Interviewer: The target is a PEGA domain-containing protein from unclassified Caudoviricetes, possibly just one domain of it.

Target sequence: MLLQILPNPGGDPETFDLTFNVTDADGAVEGASVTVDNKTCTTGSAGCCTIKGVAKGEQTVVVSKTGYNDYSSSITVSANDTVSVVLTKG

Starting minibinder: SDYQLEMLIRNFIYVLQKDPKKAEDVADVLPMISDQQIEKIPIMLAVEFLHVLEQVQQQEPNLPEDTKQKIEAFLEKLRAYVMEEFAKNN

Folding the sequences together gives this model.
Amino acid sequence: MLLQILPNPGGDPETFDLTFNVTDADGAVEGASVTVDNKTCTTGSAGCCTIKGVAKGEQTVVVSKTGYNDYSSSITVSANDTVSVVLTKG
Amino acid sequence: SDYQLEMLIRNFIYVLQKDPKKAEDVADVLPMISDQQIEKIPIMLAVEFLHVLEQVQQQEPNLPEDTKQKIEAFLEKLRAYVMEEFAKNN
Repeated sequence: MLLQILPNPGGDPETFDLTFNVTDADGAVEGASVTVDNKTCTTGSAGCCTIKGVAKGEQTVVVSKTGYNDYSSSITVSANDTVSVVLTKG
Repeated sequence: SDYQLEMLIRNFIYVLQKDPKKAEDVADVLPMISDQQIEKIPIMLAVEFLHVLEQVQQQEPNLPEDTKQKIEAFLEKLRAYVMEEFAKNN
């Protein structure tokens, strides 16, 4: 009852969780900063990290780490998914 | 996205073969892989990943309990997929 009186959360956009897999020619890249939908995660020792609650639709993925060329690409978010990113050293 | 999943699985195999102690970081990602995605894994890659995950559990008995549970939950799904695929080829 009380929850029905509060502002309805049904106005929130549909969101999904994305898992990023960041690699280079030598394997997993730890410590890479991944940004999507103004949310950021940092890859761990397996080269992965998860960003939860990414808004449905077209999103820009930015991945960076010192010593690597910056990565930027557009993705369409429509489900929980994995995104693989290959970085190249600068 | 089938390419993205294959890259993720190949990265996990590589990481765990070099250092099975990184299983915690891999296991944190496993719940994000849906049943529909598992069905798209090439059968020989699925068999390889199954073997690697089983060996990690044997080699690292001191992994955190939640890590072990995440790995075992995924293994049950992966085994079912592998068995189903081999049954189709009879």

How does this design sit?

Designer: The helical binder has no reliably predicted placement on the target. All structures and binding outcomes here come from computation, not measurement.

Interviewer: M7P changes the binder's first helix, where M7 has no defined target partner. Is that a predicted downgrade?

Designer: No, essentially a lateral move. Proline usually disrupts helices, but with neither version settled on the target, the tie says little. M7 stays.

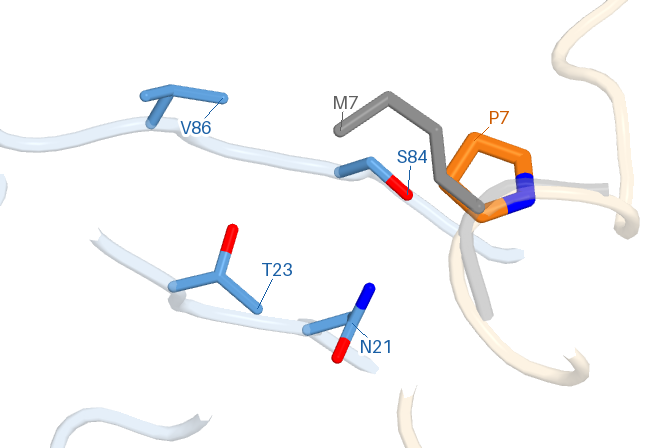
M7P near target N21, T23, S84 and V86, with the old side chain gray, the new one orange and target residues blue. In every panel, a dashed line is a polar contact in that particular model; only those that persist from model to model count as bonds in the text.

Interviewer: Would V15I, at another first-helix position without known contacts, make predicted binding worse or better?

Designer: Worse. The placement remains uncertain, so no contact explains it.

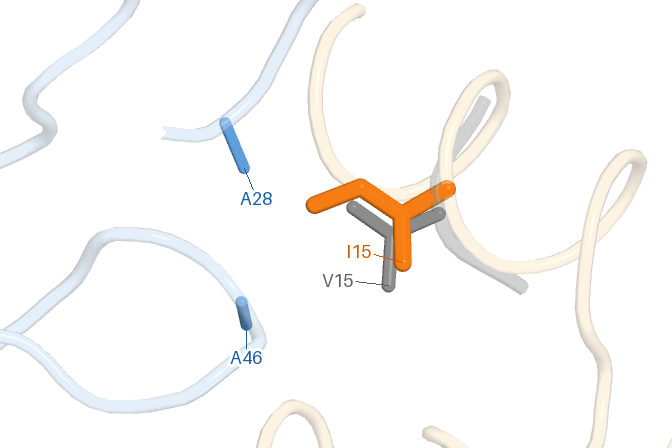
V15I near target A28 and A46.

Interviewer: Q4R/K22V changes a first-helix and a loop residue, neither with a known partner. Does the modelled hold change?

Designer: Yes, it weakens. There is still no dependable pose, and neither edit can be singled out.

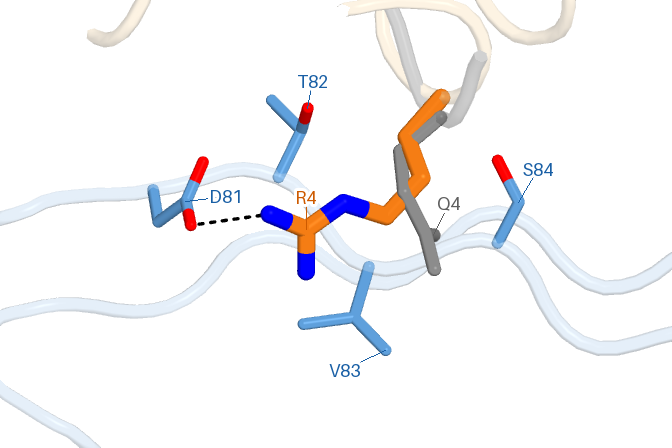
Q4R near target D81, T82, V83 and S84.

Interviewer: Y3F removes a hydroxyl in the first helix, again without established contacts. Should we expect a downgrade?

Designer: No, it comes out about level and still unplaced. The starting design remains the running best.

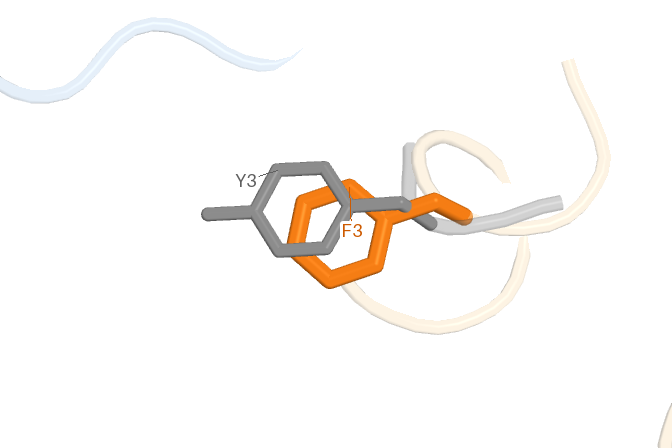
Y3F, with no target residue close enough to draw.

Interviewer: L5 has no defined partner either. Is L5Q, in the same helix, predicted to be worse or better?

Designer: Far better, and it becomes the running best. The binder now takes a definite position, with Q5 hydrogen-bonding to target T82. Leucine's side chain cannot make that bond, so a polar group probably helps anchor the helix against this strand.

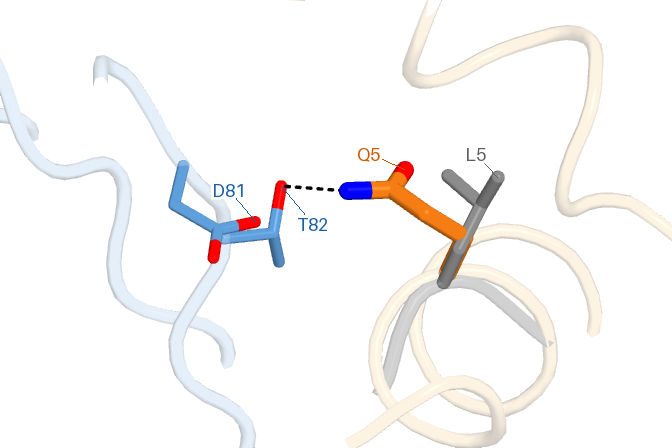
L5Q near target D81 and T82.

Interviewer: In that pose, binder Q4 lies against target V83 and S84, hydrogen-bonding to S84, while binder L8 rests on target N21 and T82. Does Q4H/L8F alter the predicted hold?

Designer: Yes, it is far weaker, and the pose becomes uncertain. Histidine might spoil the hydrogen bonds or phenylalanine might crowd the strands; this variant cannot separate them.

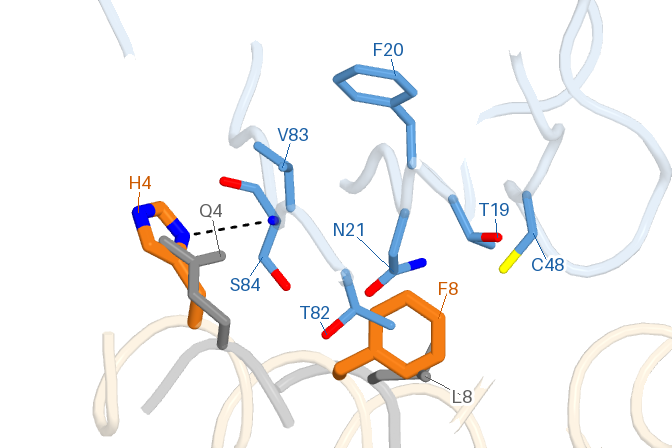
L8F and Q4H near target T19, F20, N21, C48, T82, V83 and S84.

Interviewer: Binder V15 now rests on target A46. Is V15I a predicted downgrade in this setting?

Designer: Yes, a downgrade. I15 still meets A46, but binder Y14 and K22 lose contact with target G27 and S45. The extra carbon may nudge this part of the binder off the target's loops.

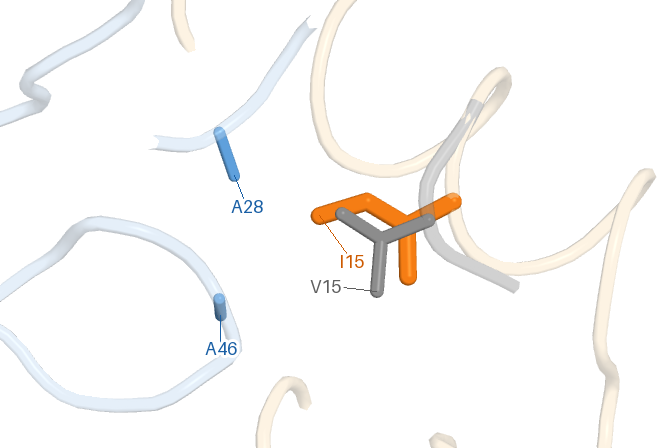
V15I beside target A28 and A46.

Interviewer: Binder M7 leans on target S84, and V29, in the second helix, on target C48. Would M7I/V29P model worse or better?

Designer: Far worse. I7 keeps the S84 contact, but P29 only grazes target T19 and C48, and binder Y14 leaves target G27. Proline could distort the helix, though the isoleucine may contribute too.

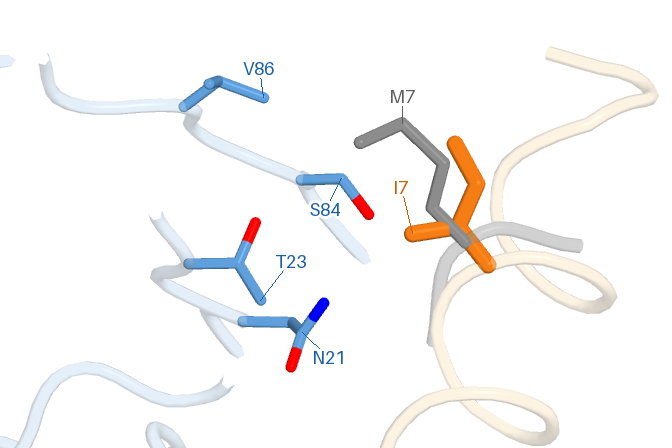
M7I near target N21, T23, S84 and V86.

Interviewer: Binder M32, also in the second helix, lies against target D17. Does M32E change the computed hold?

Designer: Yes, it holds on better and becomes the running best. E32 rests against target T50 and forms a salt bridge with target K52. That attraction apparently outweighs having the negative D17 nearby.

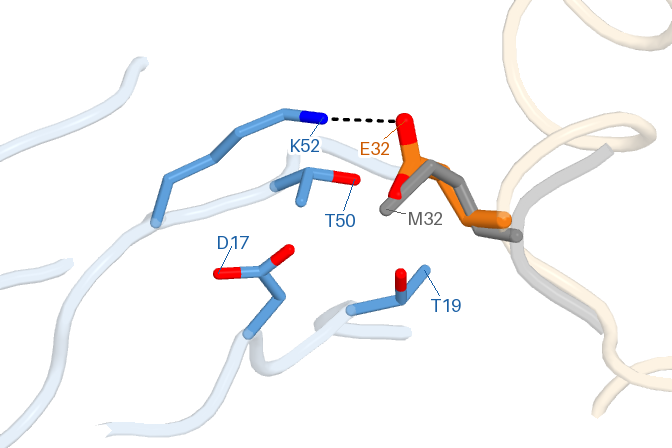
M32E near target D17, T19, T50 and K52.

Interviewer: Second-helix V26 just brushes target A46. Should V26W count as a predicted downgrade?

Designer: Yes. The binder adopts a different pose, in which W26 finds no lasting partner. The large ring may not fit the earlier arrangement.

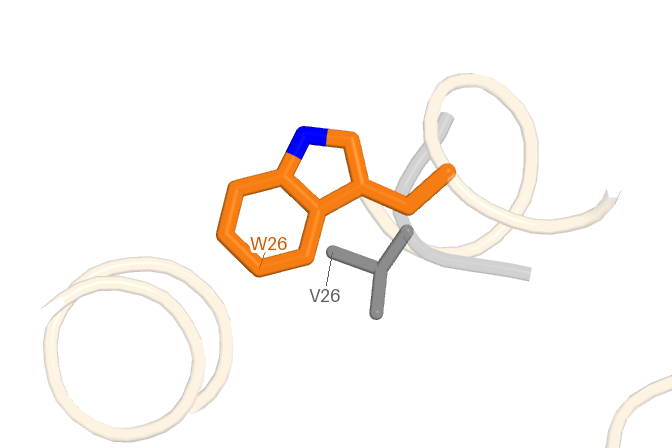
V26W, with the old binder overlaid on the new pose and no target residue close enough to draw.

Interviewer: Binder E32 touches target T50 and pairs with K52, close to D17. Would neutralizing it with E32N be worse or better in the prediction?

Designer: Worse. N32 hydrogen-bonds to T50 and avoids the repulsion from D17, but the salt bridge is gone. Binder Q37 gains contact with target D81, while Y14 loses target G27. With methionine and asparagine both behind glutamate, reaching K52 with a negative charge seems to matter.

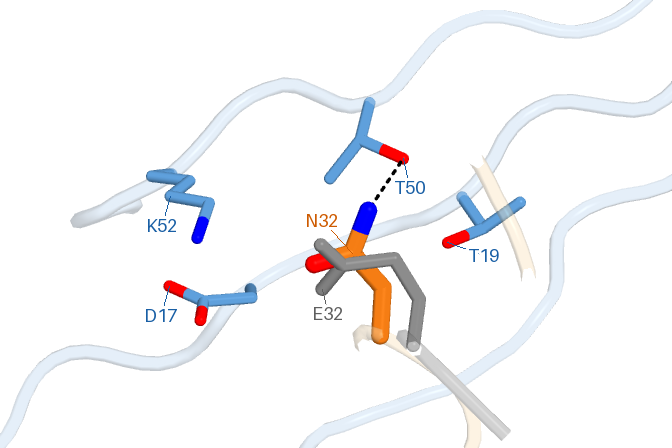
E32N near target D17, T19, T50 and K52.

Interviewer: Back at binder V26, with its light touch on target A46, does V26A affect the modelled hold?

Designer: Yes, it is far weaker. A26 still grazes A46, and binder N11 gains packing against target N21, but binder V29 comes off target C48. Since larger and smaller side chains both fare worse, valine may be the right size to position the second helix.

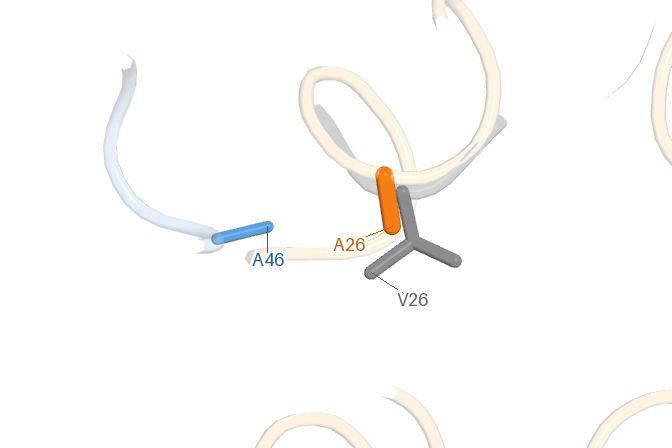
V26A beside target A46.

Interviewer: Binder L8 sits on target N21 and T82. Is L8F alone expected to be a downgrade?

Designer: Yes, a large one, and the binder no longer has a reliable placement. This edit is damaging even without Q4H, probably because a rigid ring fits poorly where leucine meets the strands.

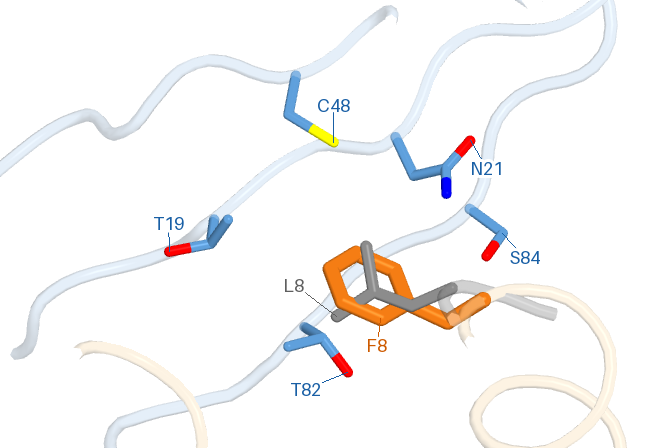
L8F near target T19, N21, C48, T82 and S84.

Interviewer: Binder Q4 lies along target T82, V83 and S84, hydrogen-bonding to S84. Binder N11, in the same helix, touches target T23 and hydrogen-bonds to N21 and the backbone of A46. Is Q4H/N11E predicted to be worse or better?

Designer: Worse. The pose changes, and neither new residue keeps a steady contact. Glutamate lacks asparagine's side-chain donor and histidine has a different shape from glutamine, so either could be responsible.

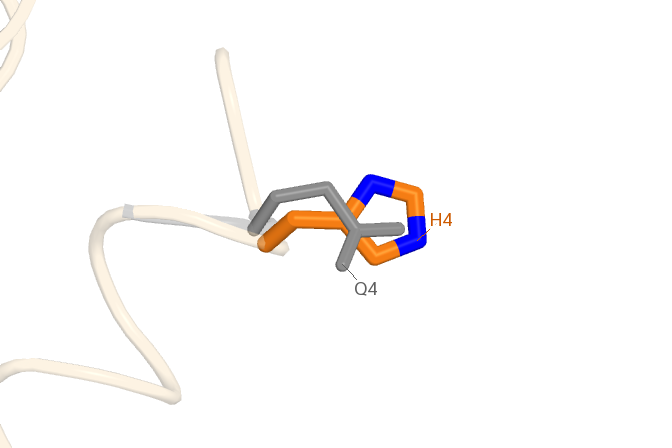
Q4H, with the old binder overlaid on the new pose and no target residue close enough to draw.

Interviewer: Binder V15 now only skims target A28 and A46. Does V15A make any difference to the predicted hold?

Designer: Yes, it is much weaker. A15 has no persistent target contact, suggesting that alanine is too short to reach these loops.

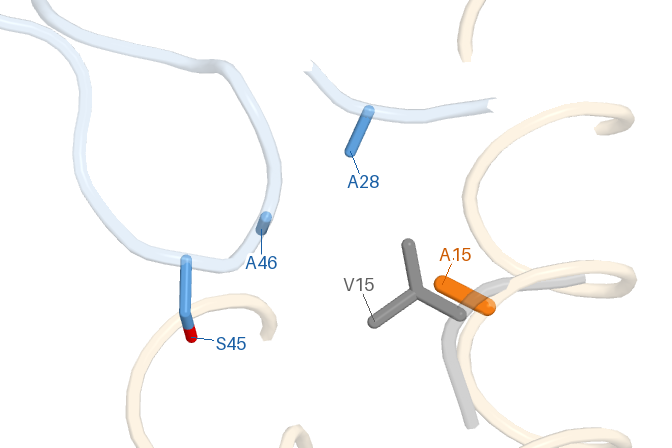
V15A near target A28, S45 and A46.

Interviewer: V15I/Q37E changes that same valine along with third-helix Q37, which hydrogen-bonds to target T82. Is this variant a predicted downgrade?

Designer: No, a large upgrade, and the new running best. I15 packs against target A46. E37 hydrogen-bonds to both the side chain and backbone of T82 and lies against target D81, despite their like charges. Binder Q5 switches its hydrogen bond from T82 to D81, while Q4 loses its bond to the side chain of target S84 and K22 leaves target S45.

Glutamate may be a better acceptor for T82. V15I alone fared worse in earlier backgrounds, but Q37E never appears alone, so the gain belongs to the pair.

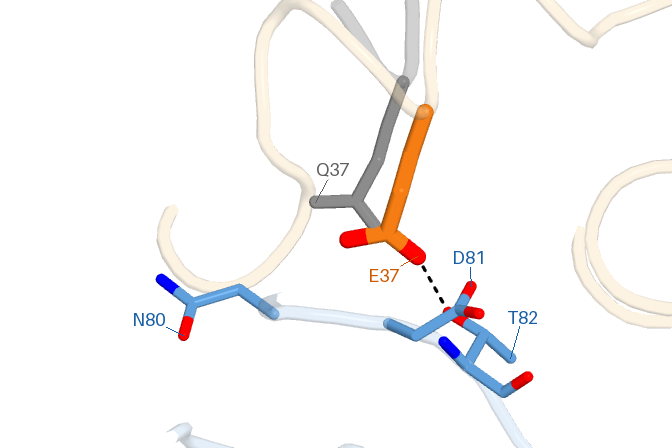
Q37E near target N80, D81 and T82.

Interviewer: Which design is best overall?

Designer: The one carrying L5Q/V15I/M32E/Q37E. It is predicted to bind far better than the start, with a confidently modelled interface.

Final sequence: SDYQQEMLIRNFIYILQKDPKKAEDVADVLPEISDQEIEKIPIMLAVEFLHVLEQVQQQEPNLPEDTKQKIEAFLEKLRAYVMEEFAKNN

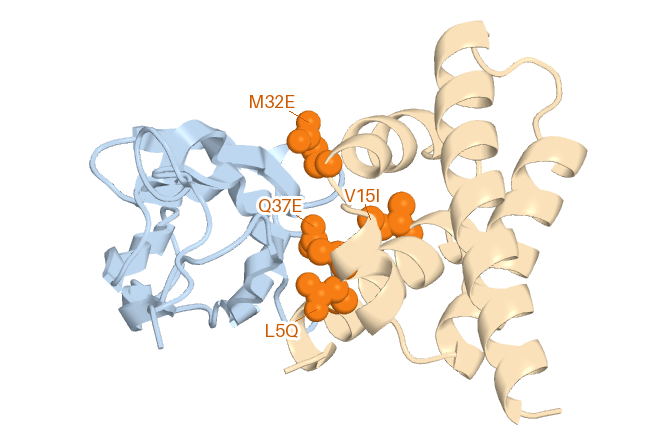
The final complex, with the target pale blue, the binder pale orange and side chains that differ from the start as orange spheres.

Interviewer: What does this target want from a binder?

Designer: The predictions favor polar partners along target D81 to S84: binder Q5 for D81, E37 for T82 and Q4 for the backbone of S84. Binder N11 adds hydrogen bonds to target N21 and A46, as does D25 to target S45. Position 32 does best with a glutamate that reaches target K52.

Between these anchors, they favor well-fitted hydrophobic side chains: binder M7 on target S84, L8 on N21 and T82, and F12 and V29 on C48. Near target A46, valine suits binder position 26, and position 15 takes valine or, alongside E37, isoleucine.

They argue against phenylalanine at 8, alanine at 15 or 26, tryptophan at 26 and losing the charge at 32. Q4H, M7I, N11E and V29P also warrant caution, though each appears only in combination.